The target is nicotinamidase from Hexamita inflata.

Target sequence: MKKCLLIIDMQYDFMEGGPLAVAGGLSLIPQIQKIAGDYDNIFSTQDFHPKNHVGFASSHNMTPFTQKDGEMLWPDHCIENTKGAQIVAELDNCIPQNNKYLKGLYKTNGYSIGEHAEFMNMIKQFDQVDICGVAFDYCVKSSAISIVQNVKHTRVLTKLCKSVNPQDNAKIRKELISAGVELID

Starting minibinder sequence: RGPMQEIRERYPELTEEERAEVDAAALEFYEENVGKKSLGQFLEDLKAKLIRVSESLIAKRNQ

Co-folded model of the target and the binder:
Amino acid sequence: MKKCLLIIDMQYDFMEGGPLAVAGGLSLIPQIQKIAGDYDNIFSTQDFHPKNHVGFASSHNMTPFTQKDGEMLWPDHCIENTKGAQIVAELDNCIPQNNKYLKGLYKTNGYSIGEHAEFMNMIKQFDQVDICGVAFDYCVKSSAISIVQNVKHTRVLTKLCKSVNPQDNAKIRKELISAGVELID
Amino acid sequence: RGPMQEIRERYPELTEEERAEVDAAALEFYEENVGKKSLGQFLEDLKAKLIRVSESLIAKRNQ
Repeated sequence: MKKCLLIIDMQYDFMEGGPLAVAGGLSLIPQIQKIAGDYDNIFSTQDFHPKNHVGFASSHNMTPFTQKDGEMLWPDHCIENTKGAQIVAELDNCIPQNNKYLKGLYKTNGYSIGEHAEFMNMIKQFDQVDICGVAFDYCVKSSAISIVQNVKHTRVLTKLCKSVNPQDNAKIRKELISAGVELID
Repeated sequence: RGPMQEIRERYPELTEEERAEVDAAALEFYEENVGKKSLGQFLEDLKAKLIRVSESLIAKRNQ
């Protein structure tokens, strides 16, 4: 069985102190480091947005968290060539440069790595993908649902994820199970 | 569904002018709180603030 670890969006802008902090994000770092050695192949995703990204409220002269055409507009975050867009150093050191995949470059919000055709083709080589990172209810959920279309054993390591809205976790778990994603508690 | 959409659904009776005041309150809250809260706590607190602002605007109109 060929397996890999996929680390979702463990970037400075999503850690405590950042503009889009996910509660408990920093606590994941040592936990992910601890299991990283169990995998021959480690990949990452990261939000990586141009300065005037279509998903930013600033690009529309609107207040952050306003809806436009059914989509929420975000504060500026994970802007290319900023520290905020970098993977936290402790995890960056575990990931080969060629295994780091960028998302959110164009006209998408970048929630799912499923937008990345080269990644989606590459991941087919694996029998199992174990997913961790942030946020359980956004990028983790969306990416897992995309990946399960190509990888039979798509698993989310739930203790190695943190949510924006933990009160929604029961709903998010149902969506993941319904899509065929395995939840490893 | 974000807090701004939830306000629109809860208070469809707000006028366009009143919605602009809600948007201004949201921007003020964002500028005062950016980097100071987790995203989840921020969104909960923002929603609570905007409910209060919306109800105040409706009450003022009905005086």

All structures and outcomes here are computed, and none has been checked by experiment.

## Mutant 1

The starting binder has no reliable placement on the target, so the contacts of its helical residues Ala26 and Leu43 are unknown. What does A26I/L43V do to this template?

Prediction: Computed binding goes down, and the template stays. The mutant also lacks a dependable placement, leaving no contacts to explain the result.

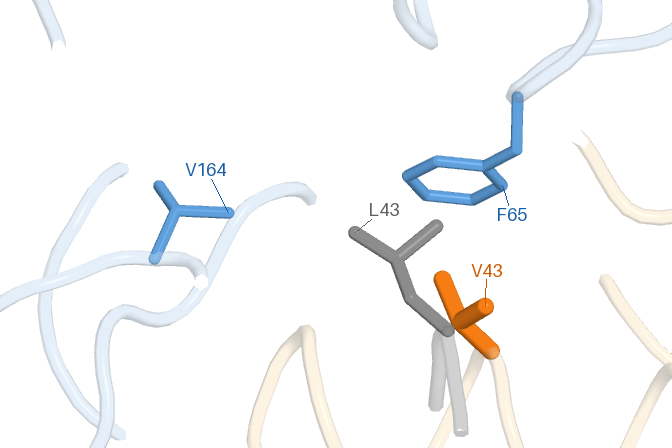
L43V near target Phe65 and Val164, with the old side chain gray, the new one orange and target residues blue. Throughout, dashed lines are the polar contacts of just the one model drawn; the text follows the consensus of the predictions, so the two can differ.

## Mutant 2

Binder Lys37 lies in a loop, with no known partners. How does K37I fare?

Prediction: The calculation favors it, and it becomes the template. The binder now has a defined position, with Ile37 grazing target Ala21. Replacing a flexible, charged side chain with a branched hydrophobic one may help the loop settle there.

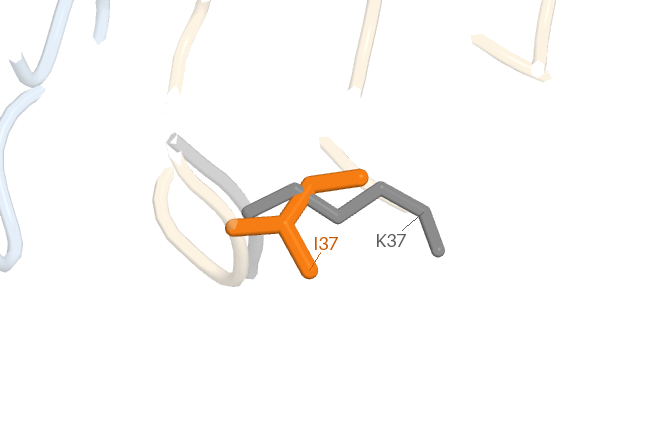
K37I, with no target residue close enough to be drawn.

## Mutant 3

Binder Tyr30, in helix 2, rests on target Pro64 and Pro75, while binder Ile37 brushes target Ala21. What follows from Y30M/I37E?

Prediction: Computed binding falls sharply, and neither mutation is kept. The binder can no longer be placed reliably. Aromatic rings stack well on prolines, so losing the ring may hurt, but so may returning a charge to position 37.

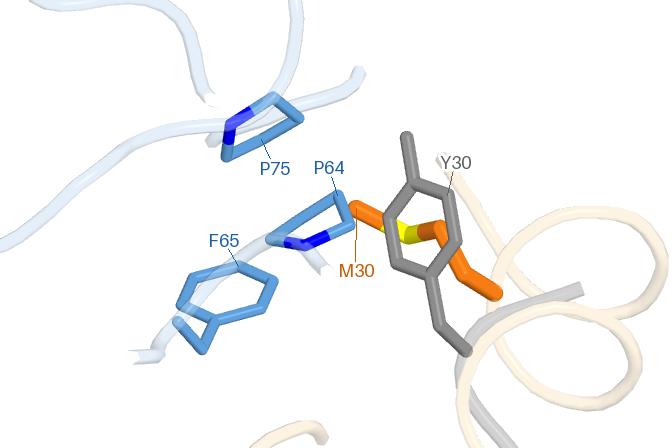
Y30M beside target Pro64, Phe65 and Pro75.

## Mutant 4

Binder Tyr30 meets the same prolines, and binder Phe42, in helix 3, lies against target Phe65. Is Y30F/F42V favored or disfavored?

Prediction: It is favored, and both mutations enter the template. Phe30 keeps the prolines and adds target Phe65, which Val42 also contacts. Removing the hydroxyl may suit this nonpolar patch, or valine may relieve crowding; the two effects are not separated.

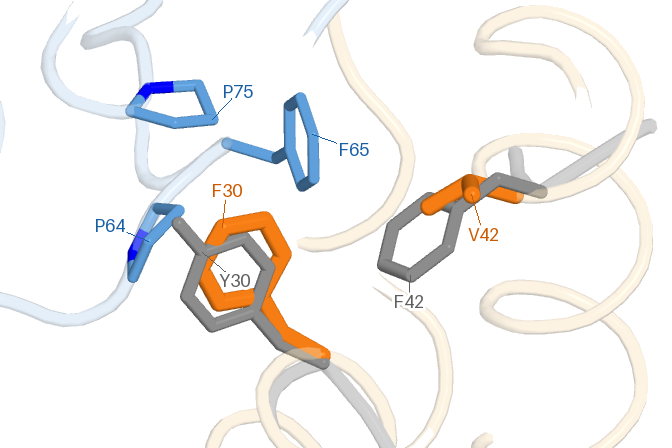
Y30F/F42V with target Pro64, Phe65 and Pro75.

## Mutant 5

Binder Asp23, in helix 2, makes only glancing contact with target Thr63. Does D23S matter?

Prediction: Computed binding drops, so Asp23 stays. Serine brushes Thr63 much as aspartate does, and the contacts do not explain the loss.

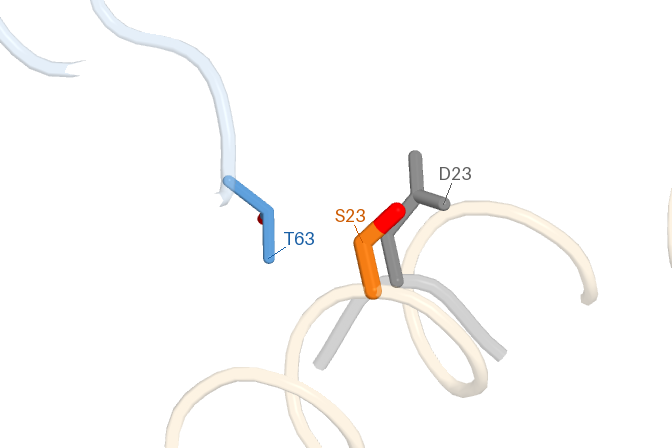
D23S next to target Thr63.

## Mutant 6

Gly35, in the binder's loop, skims target Gly17, Gly18 and Pro19. What happens when G35A adds a methyl group?

Prediction: The mutant is strongly disfavored by the calculation and is dropped. No dependable complex emerges. The loop may need a backbone shape that glycine adopts more easily, or the approach to the target may be too close for a side chain.

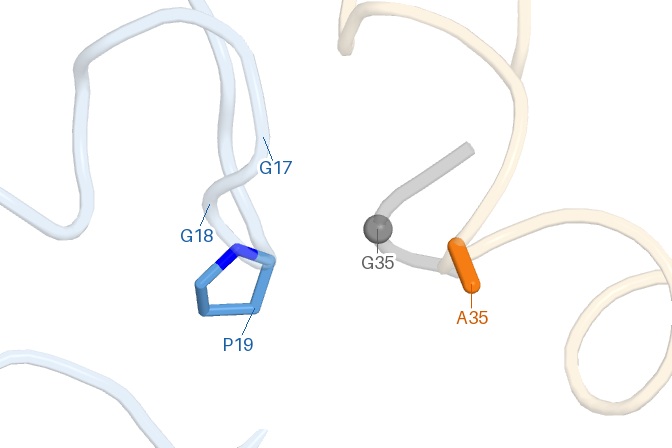
G35A laid onto the template's pose, by target Gly17, Gly18 and Pro19.

## Mutant 7

Binder Asp23 and Ala26 both touch target Thr63 lightly from helix 2. How does D23Q/A26S compare?

Prediction: Computed binding goes far down, and the template stands. The binder's position becomes uncertain. The lost charge or serine's lower preference for helices could each contribute.

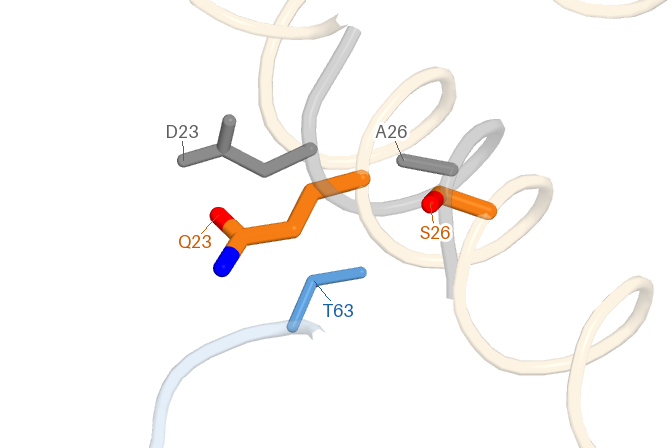
D23Q/A26S around target Thr63.

## Mutant 8

Binder Leu39, in helix 3, nestles among target Leu20, Phe65, Trp74 and Val164, and its backbone hydrogen-bonds to that of target Ala21. What is the effect of L39I?

Prediction: Computed binding is essentially unchanged, and Leu39 is retained. Isoleucine loses Trp74 but keeps the other partners and the hydrogen bond. The pocket seems to tolerate different branching in a hydrophobic side chain of equal size.

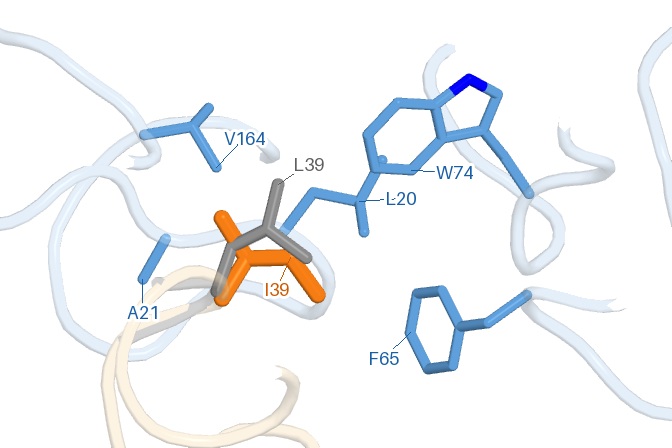
L39I among target Leu20, Ala21, Phe65, Trp74 and Val164.

## Mutant 9

Further along helix 3, binder Leu46 leans on target Phe65. What comes of shortening it with L46V?

Prediction: The calculation disfavors this, so leucine remains. Val46 has no lasting contact with the target, and binder Phe30 trades target Pro75 for Thr63. Valine is probably too short to reach Phe65.

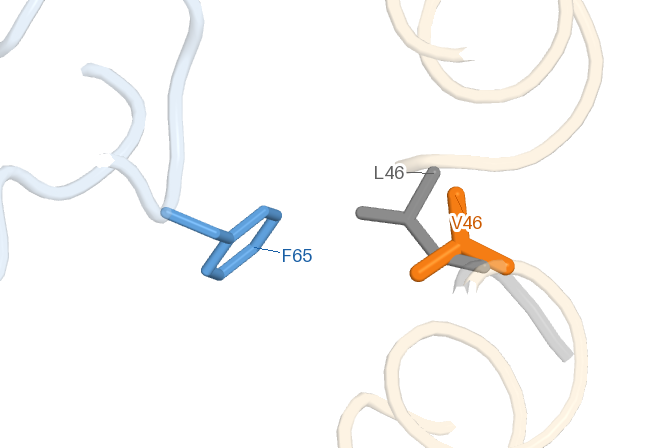
L46V near target Phe65.

## Mutant 10

Binder Leu39 occupies the pocket lined by target Leu20, Phe65, Trp74 and Val164. How does an aromatic ring, L39F, fare there?

Prediction: Computed binding drops steeply, and the mutant is discarded. It has no trustworthy placement. Since leucine and isoleucine both fit, the likely problem is the ring's bulk and rigidity.

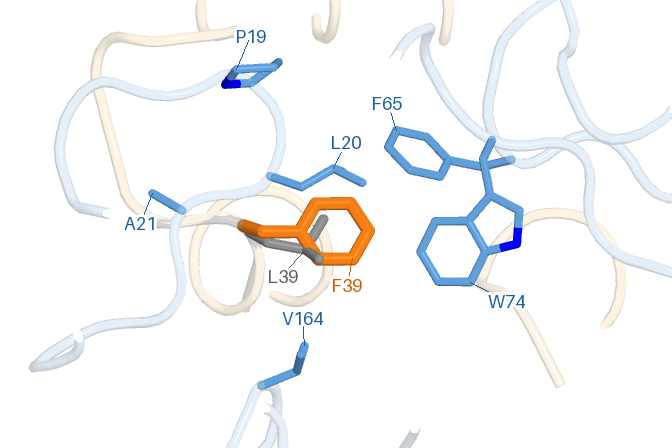
L39F amid target Pro19, Leu20, Ala21, Phe65, Trp74 and Val164.

## Mutant 11

Binder Leu27, in helix 2, just reaches target Thr63 and Pro64, while binder Val42 sits against target Phe65. What does L27M/V42H do?

Prediction: Computed binding goes up by a large margin, making this the template. Met27 lies firmly against Thr63 and Pro64, and His42 keeps the Phe65 contact, although binder Phe30 loses its own. Flexible methionine may follow the surface better, and histidine offers a compact, polar ring, but neither can be credited alone.

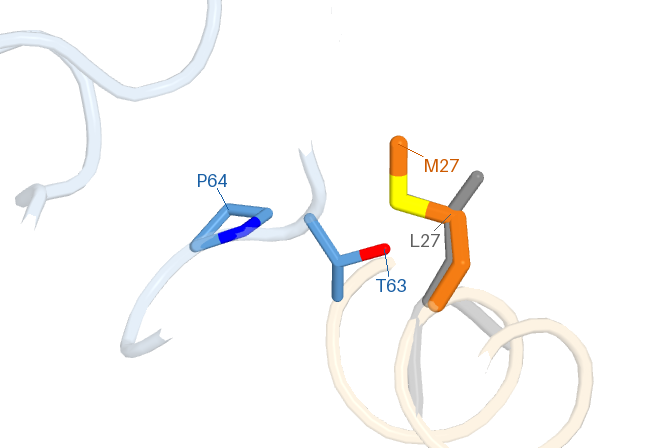
L27M beside target Thr63 and Pro64.

## Mutant 12

Binder Asp23 grazes target Thr63, and the binder's loop residue Ser38 rests on target Ala23. Which way does D23H/S38F move computed binding?

Prediction: It goes sharply down, and the template is kept. The model cannot settle on a complex. Phenylalanine may be too large where the loop meets the target, though losing Asp23 may also count.

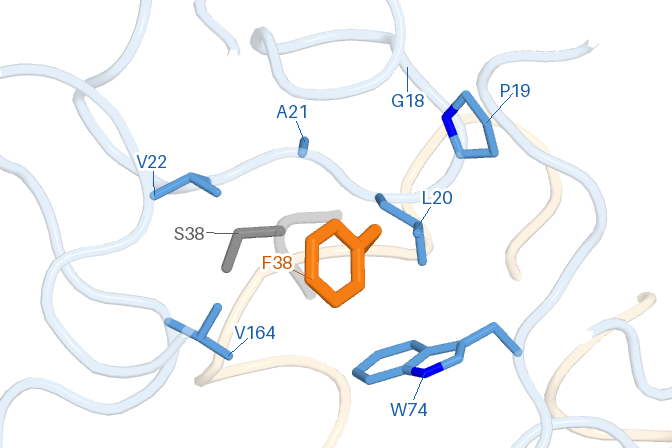
S38F laid onto the template's pose, near target Gly18 through Val22, Trp74 and Val164.

## Mutant 13

Binder Asp23 lightly meets target Thr63, and binder His42 contacts target Phe65. What if D23E/H42Y enlarges both?

Prediction: The calculation heavily disfavors the pair, which is set aside. Both new residues keep those partners, but binder Leu39 loses target Trp74. The extra bulk may shift the binder, though this pair cannot show which mutation is responsible.

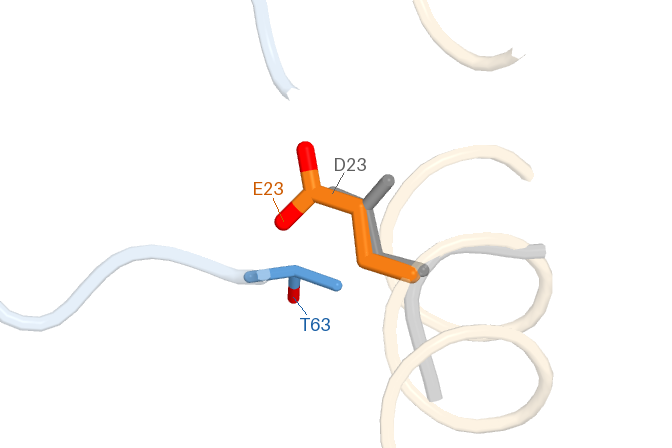
D23E next to target Thr63.

## Mutant 14

With binder His42 against target Phe65 in the template, what does H42Y do alone?

Prediction: Computed binding again falls a long way, so histidine stays. Tyr42 still contacts Phe65, and the contacts offer no explanation; its larger ring may fit less well. This mutation could account for the previous loss without D23E.

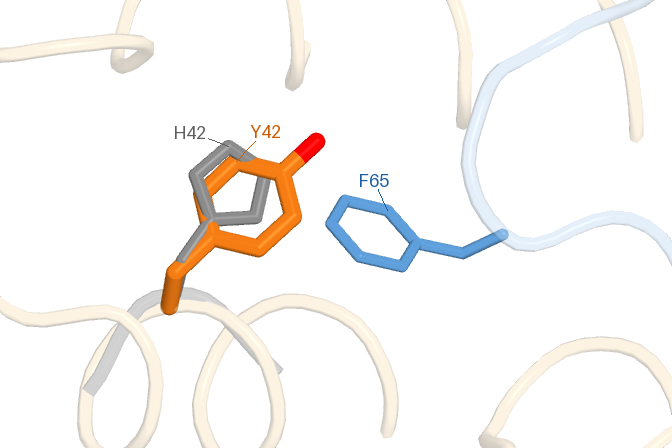
H42Y beside target Phe65.

## Mutant 15

Binder Asp23 and Ser38 border target Thr63 and Ala23, respectively. How is D23Q/S38I judged?

Prediction: It is strongly disfavored and is not carried forward. No reliable binding position remains. A branched side chain may crowd the loop, but D23Q also appears in mutant 7, which loses its placement too, so the cause is uncertain.

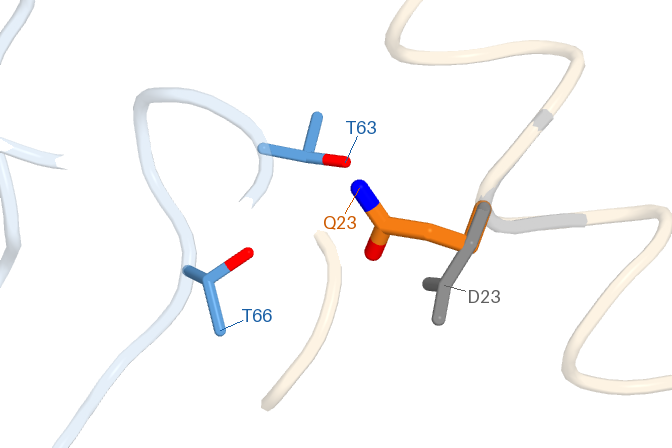
D23Q laid onto the template's pose, near target Thr63 and Thr66.

## Mutant 16

In the binder's helix 3, His42 meets target Phe65, while Glu44 has no persistent partner on the target. What results from H42F/E44D?

Prediction: A large fall in computed binding leaves the template as it is. Phe42 keeps Phe65, Asp44 brushes target Asn165 and Gln167, and binder Leu39 loses target Trp74. Together with H42Y, this suggests that a six-membered ring suits position 42 poorly, although E44D may contribute.

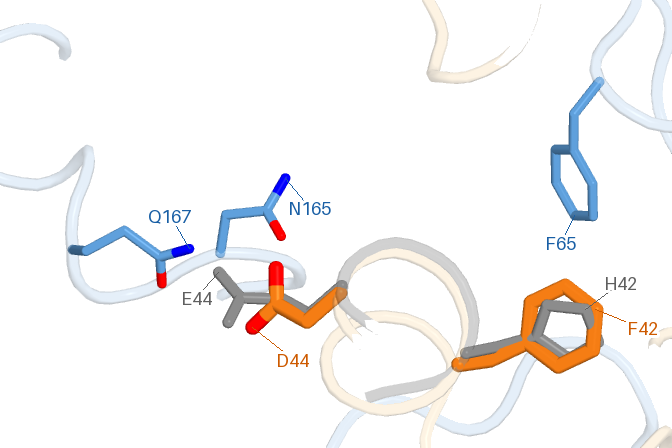
H42F/E44D with target Phe65, Asn165 and Gln167.

## Mutant 17

Arg1, at the binder's tip, skims target Gln67, while binder Arg8, in helix 1, makes no consistent target contact. What does R1F/R8V change?

Prediction: Computed binding stays about level, and the template is retained. Phe1 forms a backbone hydrogen bond to Gln67 and rests on target Met72, while binder Met27 loses target Pro64. The gains and the loss may offset one another.

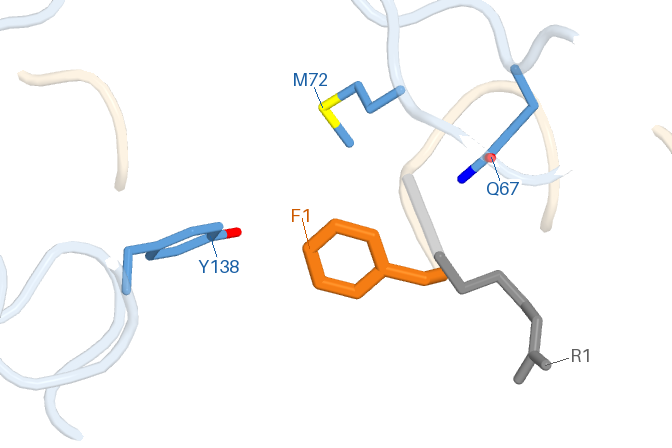
R1F near target Gln67, Met72 and Tyr138.

## What the predictions favor

The best design is mutant 11, whose computed binding is far above that of the start. It carries L27M/Y30F/K37I/F42H relative to the starting binder, and its interface is predicted with confidence.

Final sequence: RGPMQEIRERYPELTEEERAEVDAAAMEFFEENVGKISLGQHLEDLKAKLIRVSESLIAKRNQ

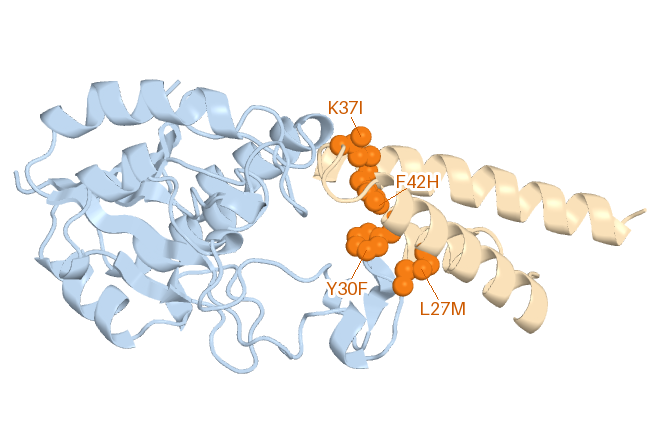
The whole final complex, with the target pale blue, the binder pale orange and side chains that differ from the start as orange spheres.

The predictions favor a binder that surrounds target Phe65, here with its Met4, Leu39, His42 and Leu43. Binder position 39 calls for a leucine-sized aliphatic side chain, with its backbone bonded to target Ala21. Histidine at 42 and methionine at 27 are favored as a pair, the latter covering target Thr63 and Pro64. An aromatic ring at 30 appears to suit target Pro64 and Pro75. In the binder's loop, the calculation prefers glycine at 35 and isoleucine at 37, while Val34 and Ser38 meet target Pro19 and Ala23. Binder Gln5 adds a contact with target Gln67.

On the binder, the predictions argue against phenylalanine at 39, tyrosine and probably phenylalanine at 42, alanine at 35, and shortening Leu46. Bulky residues at 38 are suspect, though tried only alongside another mutation. Asp23 is worth keeping despite its faint contact, since every mutant that replaces it has lower computed binding.